The target was a DUF503 domain-containing protein from unclassified Armatimonadota.

Target sequence: MVIGLCTVELHLLESFSLKDKRRVLQSLMMRIRNRYNVSVTEVDHQNDWTRATVGIACVCTTSRLATQTLNHIINLIEHEPRVMIEDCSVEML

Starting minibinder sequence: NVELREGVTPEEAEEAVAEAAEEVGEAESEEERLEKLRELNELLRQIRRQASLTEEDKIYLRDLAFQLARAARRR

The two are predicted to dock like this:
């Protein structure tokens, strides 16, 4: 049993209020939850209009499957035009 | 503005990643940093599309990019 953890630092590209940010993040996180069996939530910078830290976790039988799942999610995030990745990290626990 | 040819080798992709990441870390303003970060994000998307690279290469290259950008900023 492996726990995959991905932490992503995002910049929101056309955010002019916390309301704008939350709309974008909730949309993005819901798309992730709908396609992947993972936990996803904002874990830092909740009051910053232009930044977000998102945590993503999955429980898998192998490190290969966890890595594959998290990388598919990162690819989904990379293609979201309203955000830009500032940093990301993946760990197996 | 780095554009990768189709069929890039892991070594060529690594050189492109290193150059782009260094530019992010060496940026002298937040505006410049965001511009270079946008360019790095586009390069990583191009790498994701390369059939010549394994998934392990693509993961390694992304991880390398952000490690290098962080290291350059500590200067």
């Amino acid at each position: 049993m492996v726990i995959g953890l991905c932490t992503v630092e995002l910049h929101l590209l056309e955010s002019f209020s916390l309301k704008d940010k939350r709309r974008v993040l909730q949309s993005l996180m819901m798309r992730i939850r709908n396609r992947y069996n993972v936990s996803v939530t904002e874990v830092d910078h909740q009051n910053d209009w232009t930044r977000a830290t998102v945590g993503i976790a999955c429980v898998c039988t192998t490190s290969r499957l966890a890595t594959q799942t998290l990388n598919h999610i990162i690819n989904l995030i990379e293609h979201e035009p309203r955000v830009m990745i500032e940093d990301c990290s993946v760990e197996m626990l | 503005n780095v554009e990768l040819r189709e069929g890039v080798t892991p070594e060529e992709a690594e050189e492109a990643v290193a150059e782009a990441a260094e530019e992010v870390g060496e940026a002298e303003s937040e505006e410049e940093r965001l511009e270079k970060l946008r360019e790095l994000n586009e390069l990583l998307r191009q790498i994701r599309r390369q059939a010549s690279l394994t998934e392990e290469d693509k993961i390694y290259l992304r991880d390398l990019a952000f490690q290098l950008a962080r290291a350059a900023r500590r200067r």

All structures were computed rather than measured, as was every judgement of whether a substitution raised, lowered or preserved binding.

## Round 1: R38E/R49K

R38E/R49K in the binder greatly weakened predicted binding relative to the starting design. In the binder's second helix, R38 had rested against target M84, while R49 had no stable contact. The variant could not be placed reliably on the target. A new negative charge may have suited this rather acidic surface poorly, although the two effects were not separated.

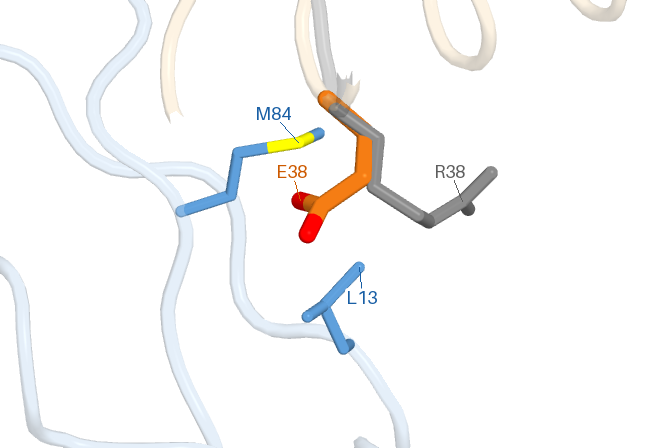
R38E near target L13 and M84, overlaid on the earlier pose, with the old side chain gray, the new one orange and target residues blue. Each close-up shows one of several predicted models, with close polar atoms joined by dashes; the text follows the consensus of the predictions, so the two can differ.

## Round 2: I59A/R62F

When I59A/R62F was introduced, modelled binding fell sharply. In the binder's third helix, I59 had touched target N71, while R62 hydrogen-bonded to N71 and lay against target I74 and C88. Phenylalanine cannot form that bond and alanine offers little surface, so either could explain the lack of a credible complex.

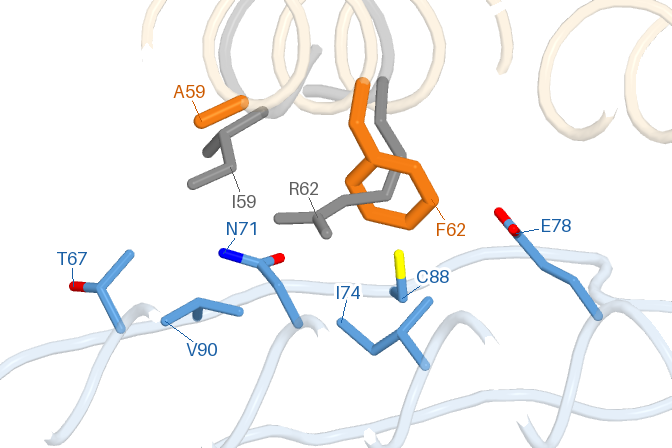
I59A/R62F overlaid on the earlier pose, near target N71, I74 and C88.

## Round 3: N41R/R62S

The predicted effect of N41R/R62S on binding was a large reduction, with no dependable binding mode. Binder N41, in the second helix, had hydrogen-bonded to the backbone of target I85, a strand residue. Arginine was perhaps too long for that bond, and serine too short to replace binder R62.

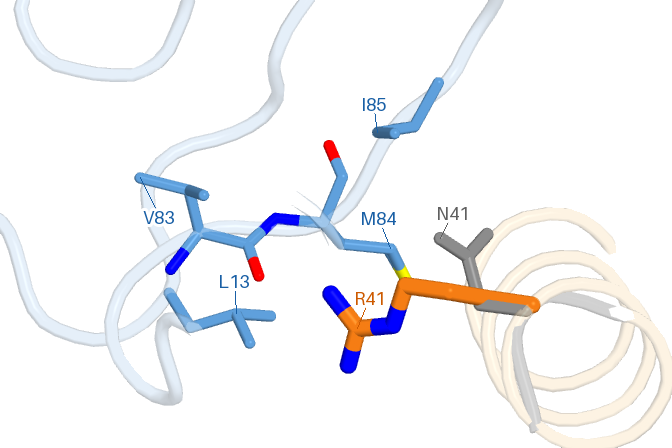
N41R overlaid on the earlier pose, near target M84 and I85.

## Round 4: I59P/F66Q

I59P/F66Q was evaluated, and the prediction was strongly unfavorable. Binder F66, in the third helix, had covered the target strand from I85 to C88, a broad contact that flexible, polar glutamine would probably reproduce poorly. Without a trustworthy structure, the part played by proline opposite target N71 could not be assessed.

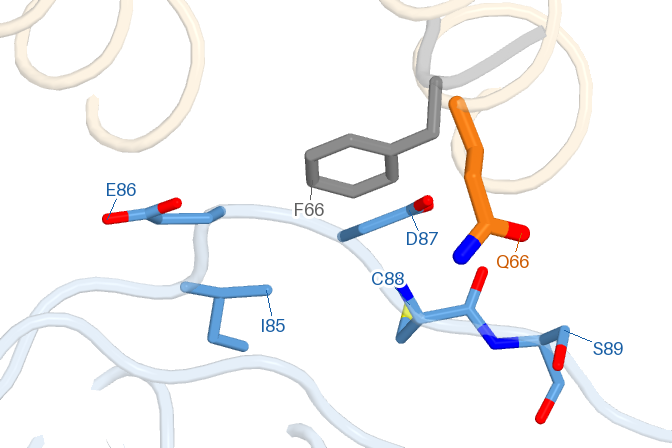
F66Q overlaid on the earlier pose, beside target I85 to S89.

## Round 5: N41K/I59A

The pair N41K/I59A made expected binding far worse, and the binder found no convincing position. Lysine lacks the short amide with which binder N41 had engaged the backbone of target I85, while alanine probably offered less to target N71. Either loss could have mattered.

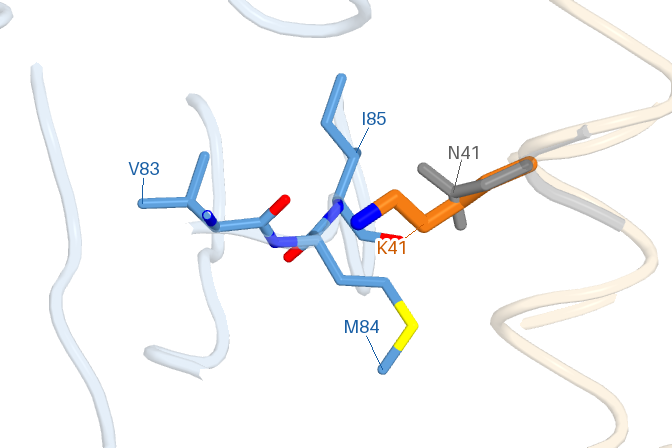
N41K overlaid on the earlier pose, near target V83, M84 and I85.

## Round 6: L37R/F66L

L37R/F66L severely weakened computed binding and left the docking uncertain. Binder L37, in the second helix, had packed against target M84 and E86. Although arginine might pair with a glutamate, it removed a hydrophobic partner for the methionine, and leucine at binder position 66 presumably covered less of the strand than phenylalanine had.

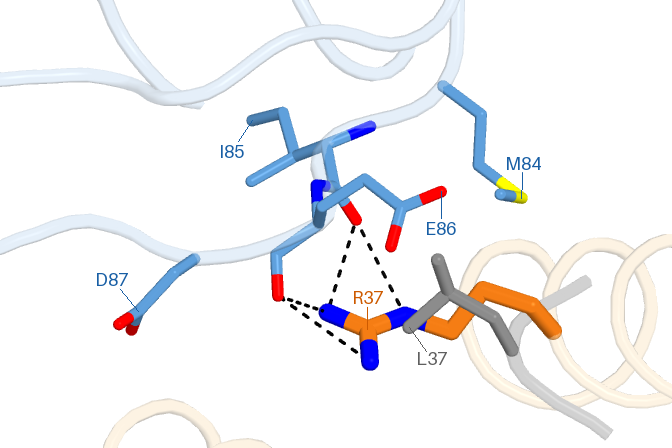
L37R near target M84, I85, E86 and D87.

## Round 7: N41V/R70E

With N41V/R70E in place, predicted binding dropped steeply, and no reliable complex emerged. Binder R70, in the third helix, had formed a salt bridge with target D87, which glutamate would be expected to repel. The valine side chain, meanwhile, could not hydrogen-bond to the backbone of target I85.

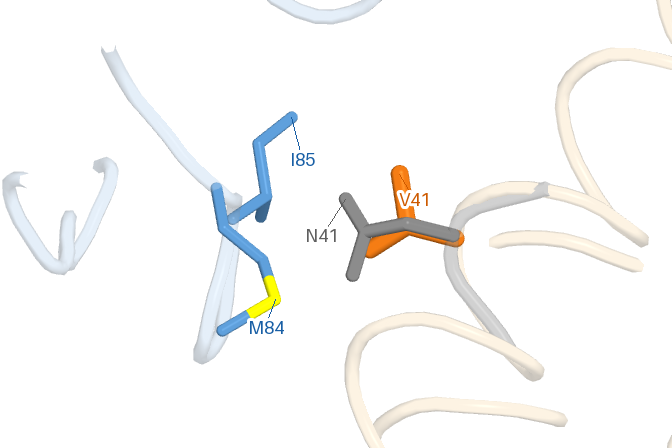
N41V overlaid on the earlier pose, near target M84 and I85.

## Round 8: L34I/R38Y

The modelled effect of L34I/R38Y was neutral, and the starting design was retained. In the binder's second helix, I34 kept the leucine's contacts with target H11 and M84, and Y38 lay against M84 as arginine had. Position 38 thus appeared to supply packing surface without needing a positive charge.

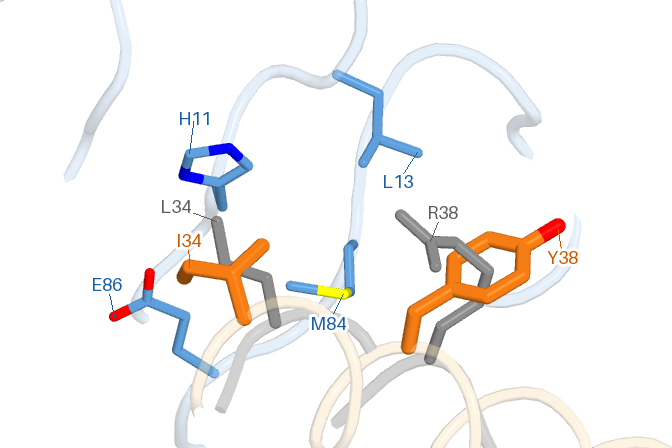
L34I/R38Y near target H11, L13, M84 and E86.

## Round 9: R62M/F66Y

On evaluation, R62M/F66Y was predicted to be highly unfavorable, yielding no well-defined pose. Methionine preserved much of the length of binder R62 but not its hydrogen bond to target N71. Tyrosine preserved the ring of binder F66 but added a hydroxyl that the target strand may not have accommodated.

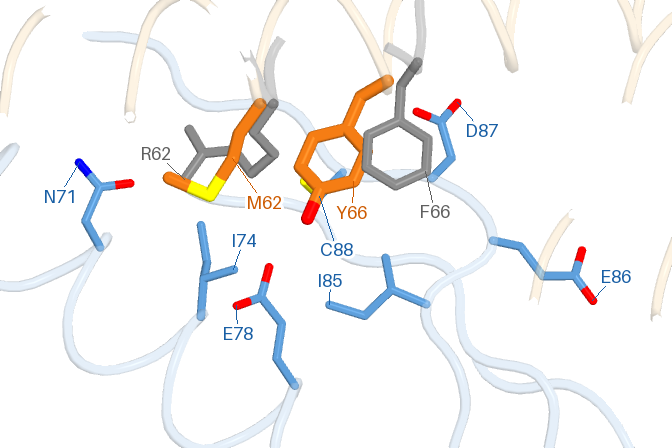
R62M/F66Y overlaid on the earlier pose, near target N71, I74 and I85 to C88.

## Round 10: L44F/R70D

The combination L44F/R70D left expected binding much poorer and the complex unresolved. Binder L44, in the second helix, had only grazed target E78, so the cost of a larger ring was unclear. Aspartate at binder position 70, like glutamate before it, probably turned attraction to target D87 into repulsion.

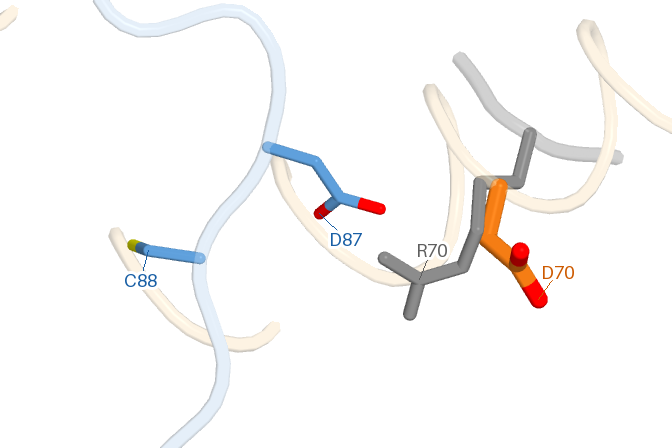
R70D overlaid on the earlier pose, near target D87 and C88.

## Round 11: R48Q/I59P

R48Q/I59P strengthened predicted binding, and this variant became the best design so far. Binder R48, in the second helix, had only brushed target N75 and E78, whereas Q48 settled against N75. Binder P59 kept the contact with target N71. The shorter, neutral glutamine may have fitted the asparagine-bearing target helix better, though neither substitution was isolated. The tolerance of proline here suggested that F66Q had driven the loss in round 4.

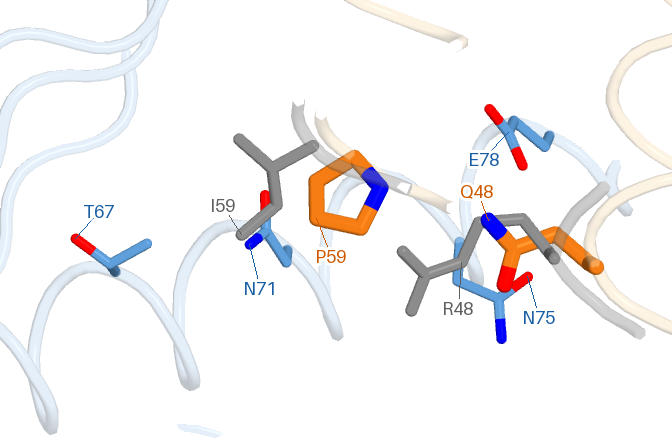
R48Q/I59P near target T67, N71, N75 and E78.

## Round 12: R45Q/L68Q

When R45Q/L68Q was added to the best design so far, modelled binding declined drastically, with no dependable pose. Binder R45, in the second helix, had hydrogen-bonded to the backbone of target E78 and packed against E78 and H79. Binder L68, in the third, had no lasting target contact, so any harm from making it polar may have come through the binder's own fold.

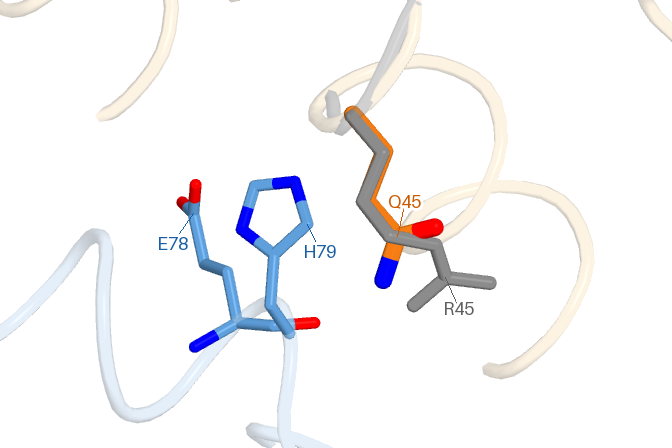
R45Q overlaid on the earlier pose, near target E78 and H79.

## Round 13: R45K/R62Q

Judged against the best design so far, the computed effect of R45K/R62Q was a large reduction, and placement was uncertain. Lysine kept the charge facing target E78. Glutamine could still donate hydrogen bonds, but may have lacked the reach of binder R62 across target N71, I74 and C88. Every replacement of R62 had fared badly, though always alongside another substitution.

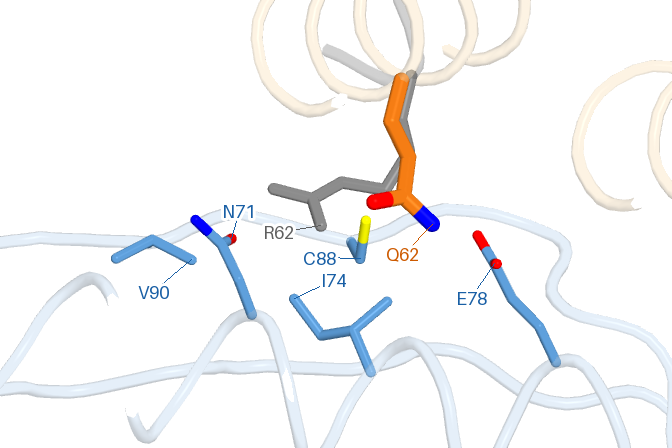
R62Q overlaid on the earlier pose, near target N71, I74 and C88.

## Round 14: L44G/Q48M

L44G/Q48M was assessed next, and the prediction was markedly unfavorable, with no credible docking. Methionine removed the binder amide that had faced target N75. The slight contact of binder L44 with target E78 explained little, but glycine may have destabilized the second helix.

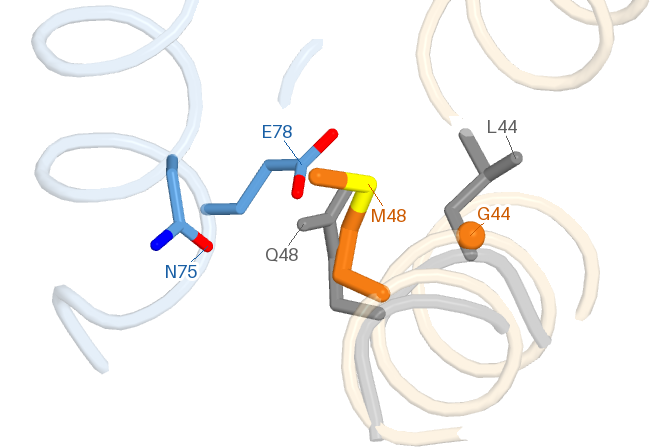
L44G/Q48M overlaid on the earlier pose, near target N75 and E78.

## Round 15: R45K/Q48R

The pair R45K/Q48R worsened expected binding greatly and gave no reliable structure. It undid the glutamine contact with target N75 and altered the binder side chain facing target E78 and H79. Because R48 had been compatible with docking in the starting design, suspicion fell on lysine or on the combination.

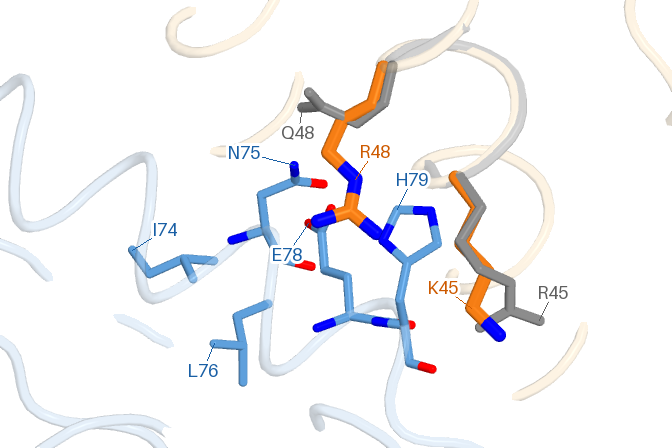
R45K/Q48R overlaid on the earlier pose, near target N75, E78 and H79.

## Round 16: P10V/A69K

P10V/A69K strengthened computed binding and was carried forward. Binder A69, in the third helix, had made no persistent contact, but K69 formed a salt bridge with target E86 and a hydrogen bond to its backbone. A long, positive side chain at this acidic strand was the likelier source of the gain. Binder position 10, in the first helix, remained out of contact, although an indirect effect was possible.

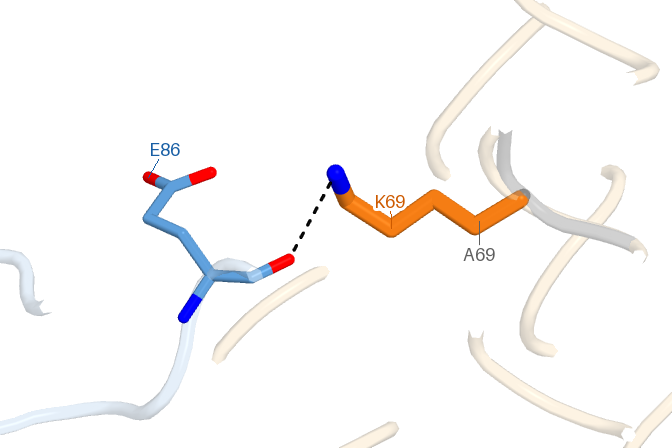
A69K beside target E86.

## Round 17: D57E/D63L

With D57E/D63L introduced, predicted binding improved again, giving a new best design so far. Both positions lay in the binder's third helix and had lacked stable target contacts. E57 still had none, but L63 packed against target S89 and V90, plausibly extending hydrophobic coverage while removing an acid near an acidic strand.

Other contacts also shifted. Binder Q48 gained a hydrogen bond to target N71, binder R62 gained one to target N75, and binder P59 reached target T67, while binder N41 lost a contact with target M84.

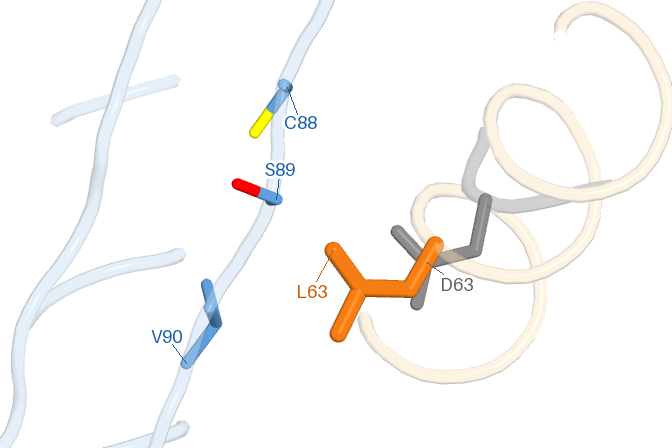
D63L near target C88, S89 and V90.

## Round 18: R5P/R45Q

The modelled effect of R5P/R45Q was neutral, and it was not adopted. Binder R45 by then formed a salt bridge with target E78 and touched H79. Q45 instead packed against E78 and hydrogen-bonded to its backbone, apparently an adequate exchange. Binder position 5, in a loop, made no stable contact in either form.

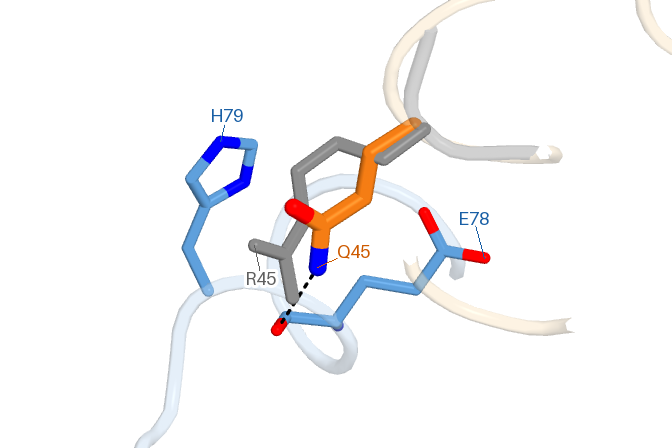
R45Q near target E78 and H79.

## Round 19: R45Q/A51P

R45Q/A51P was evaluated against the same design, and the prediction was neutral, so it too was set aside. Binder Q45 again engaged target E78 and its backbone, while binder loop position 51 stayed out of contact. The loss in round 12 therefore probably reflected L68Q, or an earlier interface less able to tolerate change.

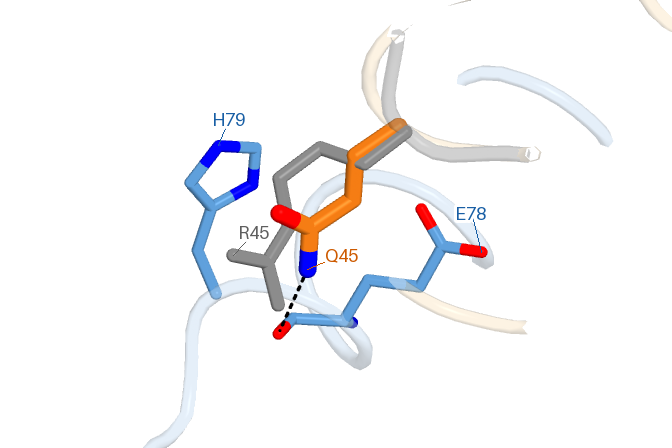
R45Q beside target E78 and H79.

## The final design and the target's preferences

The best design overall came from round 17 and carried P10V/R48Q/D57E/I59P/D63L/A69K. It was predicted to bind far better than the starting design, through a confidently modelled interface.

Final sequence: NVELREGVTVEEAEEAVAEAAEEVGEAESEEERLEKLRELNELLRQIQRQASLTEEEKPYLRLLAFQLKRAARRR

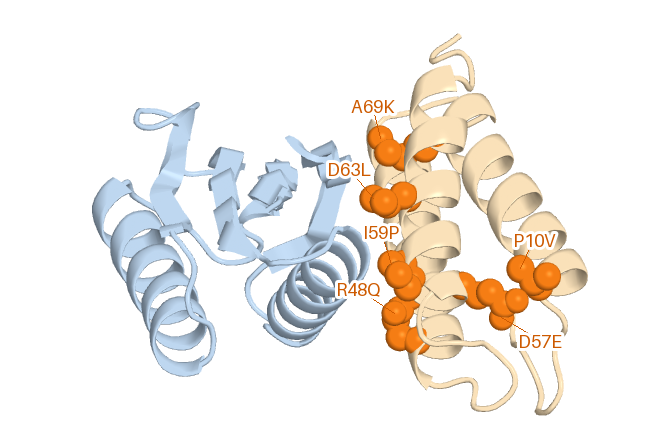
The final complex, with the target pale blue, the binder pale orange and side chains differing from the start as orange spheres.

Along the target strand from M84 to V90, the predictions favored nonpolar packing bordered by positive charge. Binder L34, L37 and R38 surrounded target M84, with isoleucine and tyrosine tolerated at 34 and 38. Binder F66 covered target I85 to C88, L63 extended the contact to S89 and V90, and the short amide of N41 bonded to the I85 backbone. Binder R33 and K69 paired with target E86, and binder R70 with D87.

On the target helix, the predictions favored hydrogen-bonding partners. Binder R62 engaged target N71 and N75 while packing against I74, supported by binder Q48 and the compact P59. Either arginine or glutamine served at binder position 45 opposite target E78 in the improved interface, and binder E56 paired with target R64.

The predictions disfavored designs with acids at binder positions 38 or 70, replacements of L37, N41, L44, R62 or F66, lysine at 45, methionine at 48, alanine at 59 or glutamine at 68. Because substitutions were always tested in pairs, these individual preferences remained inferences, best supported at N41, R62, F66 and R70, where several different replacements all accompanied large predicted losses.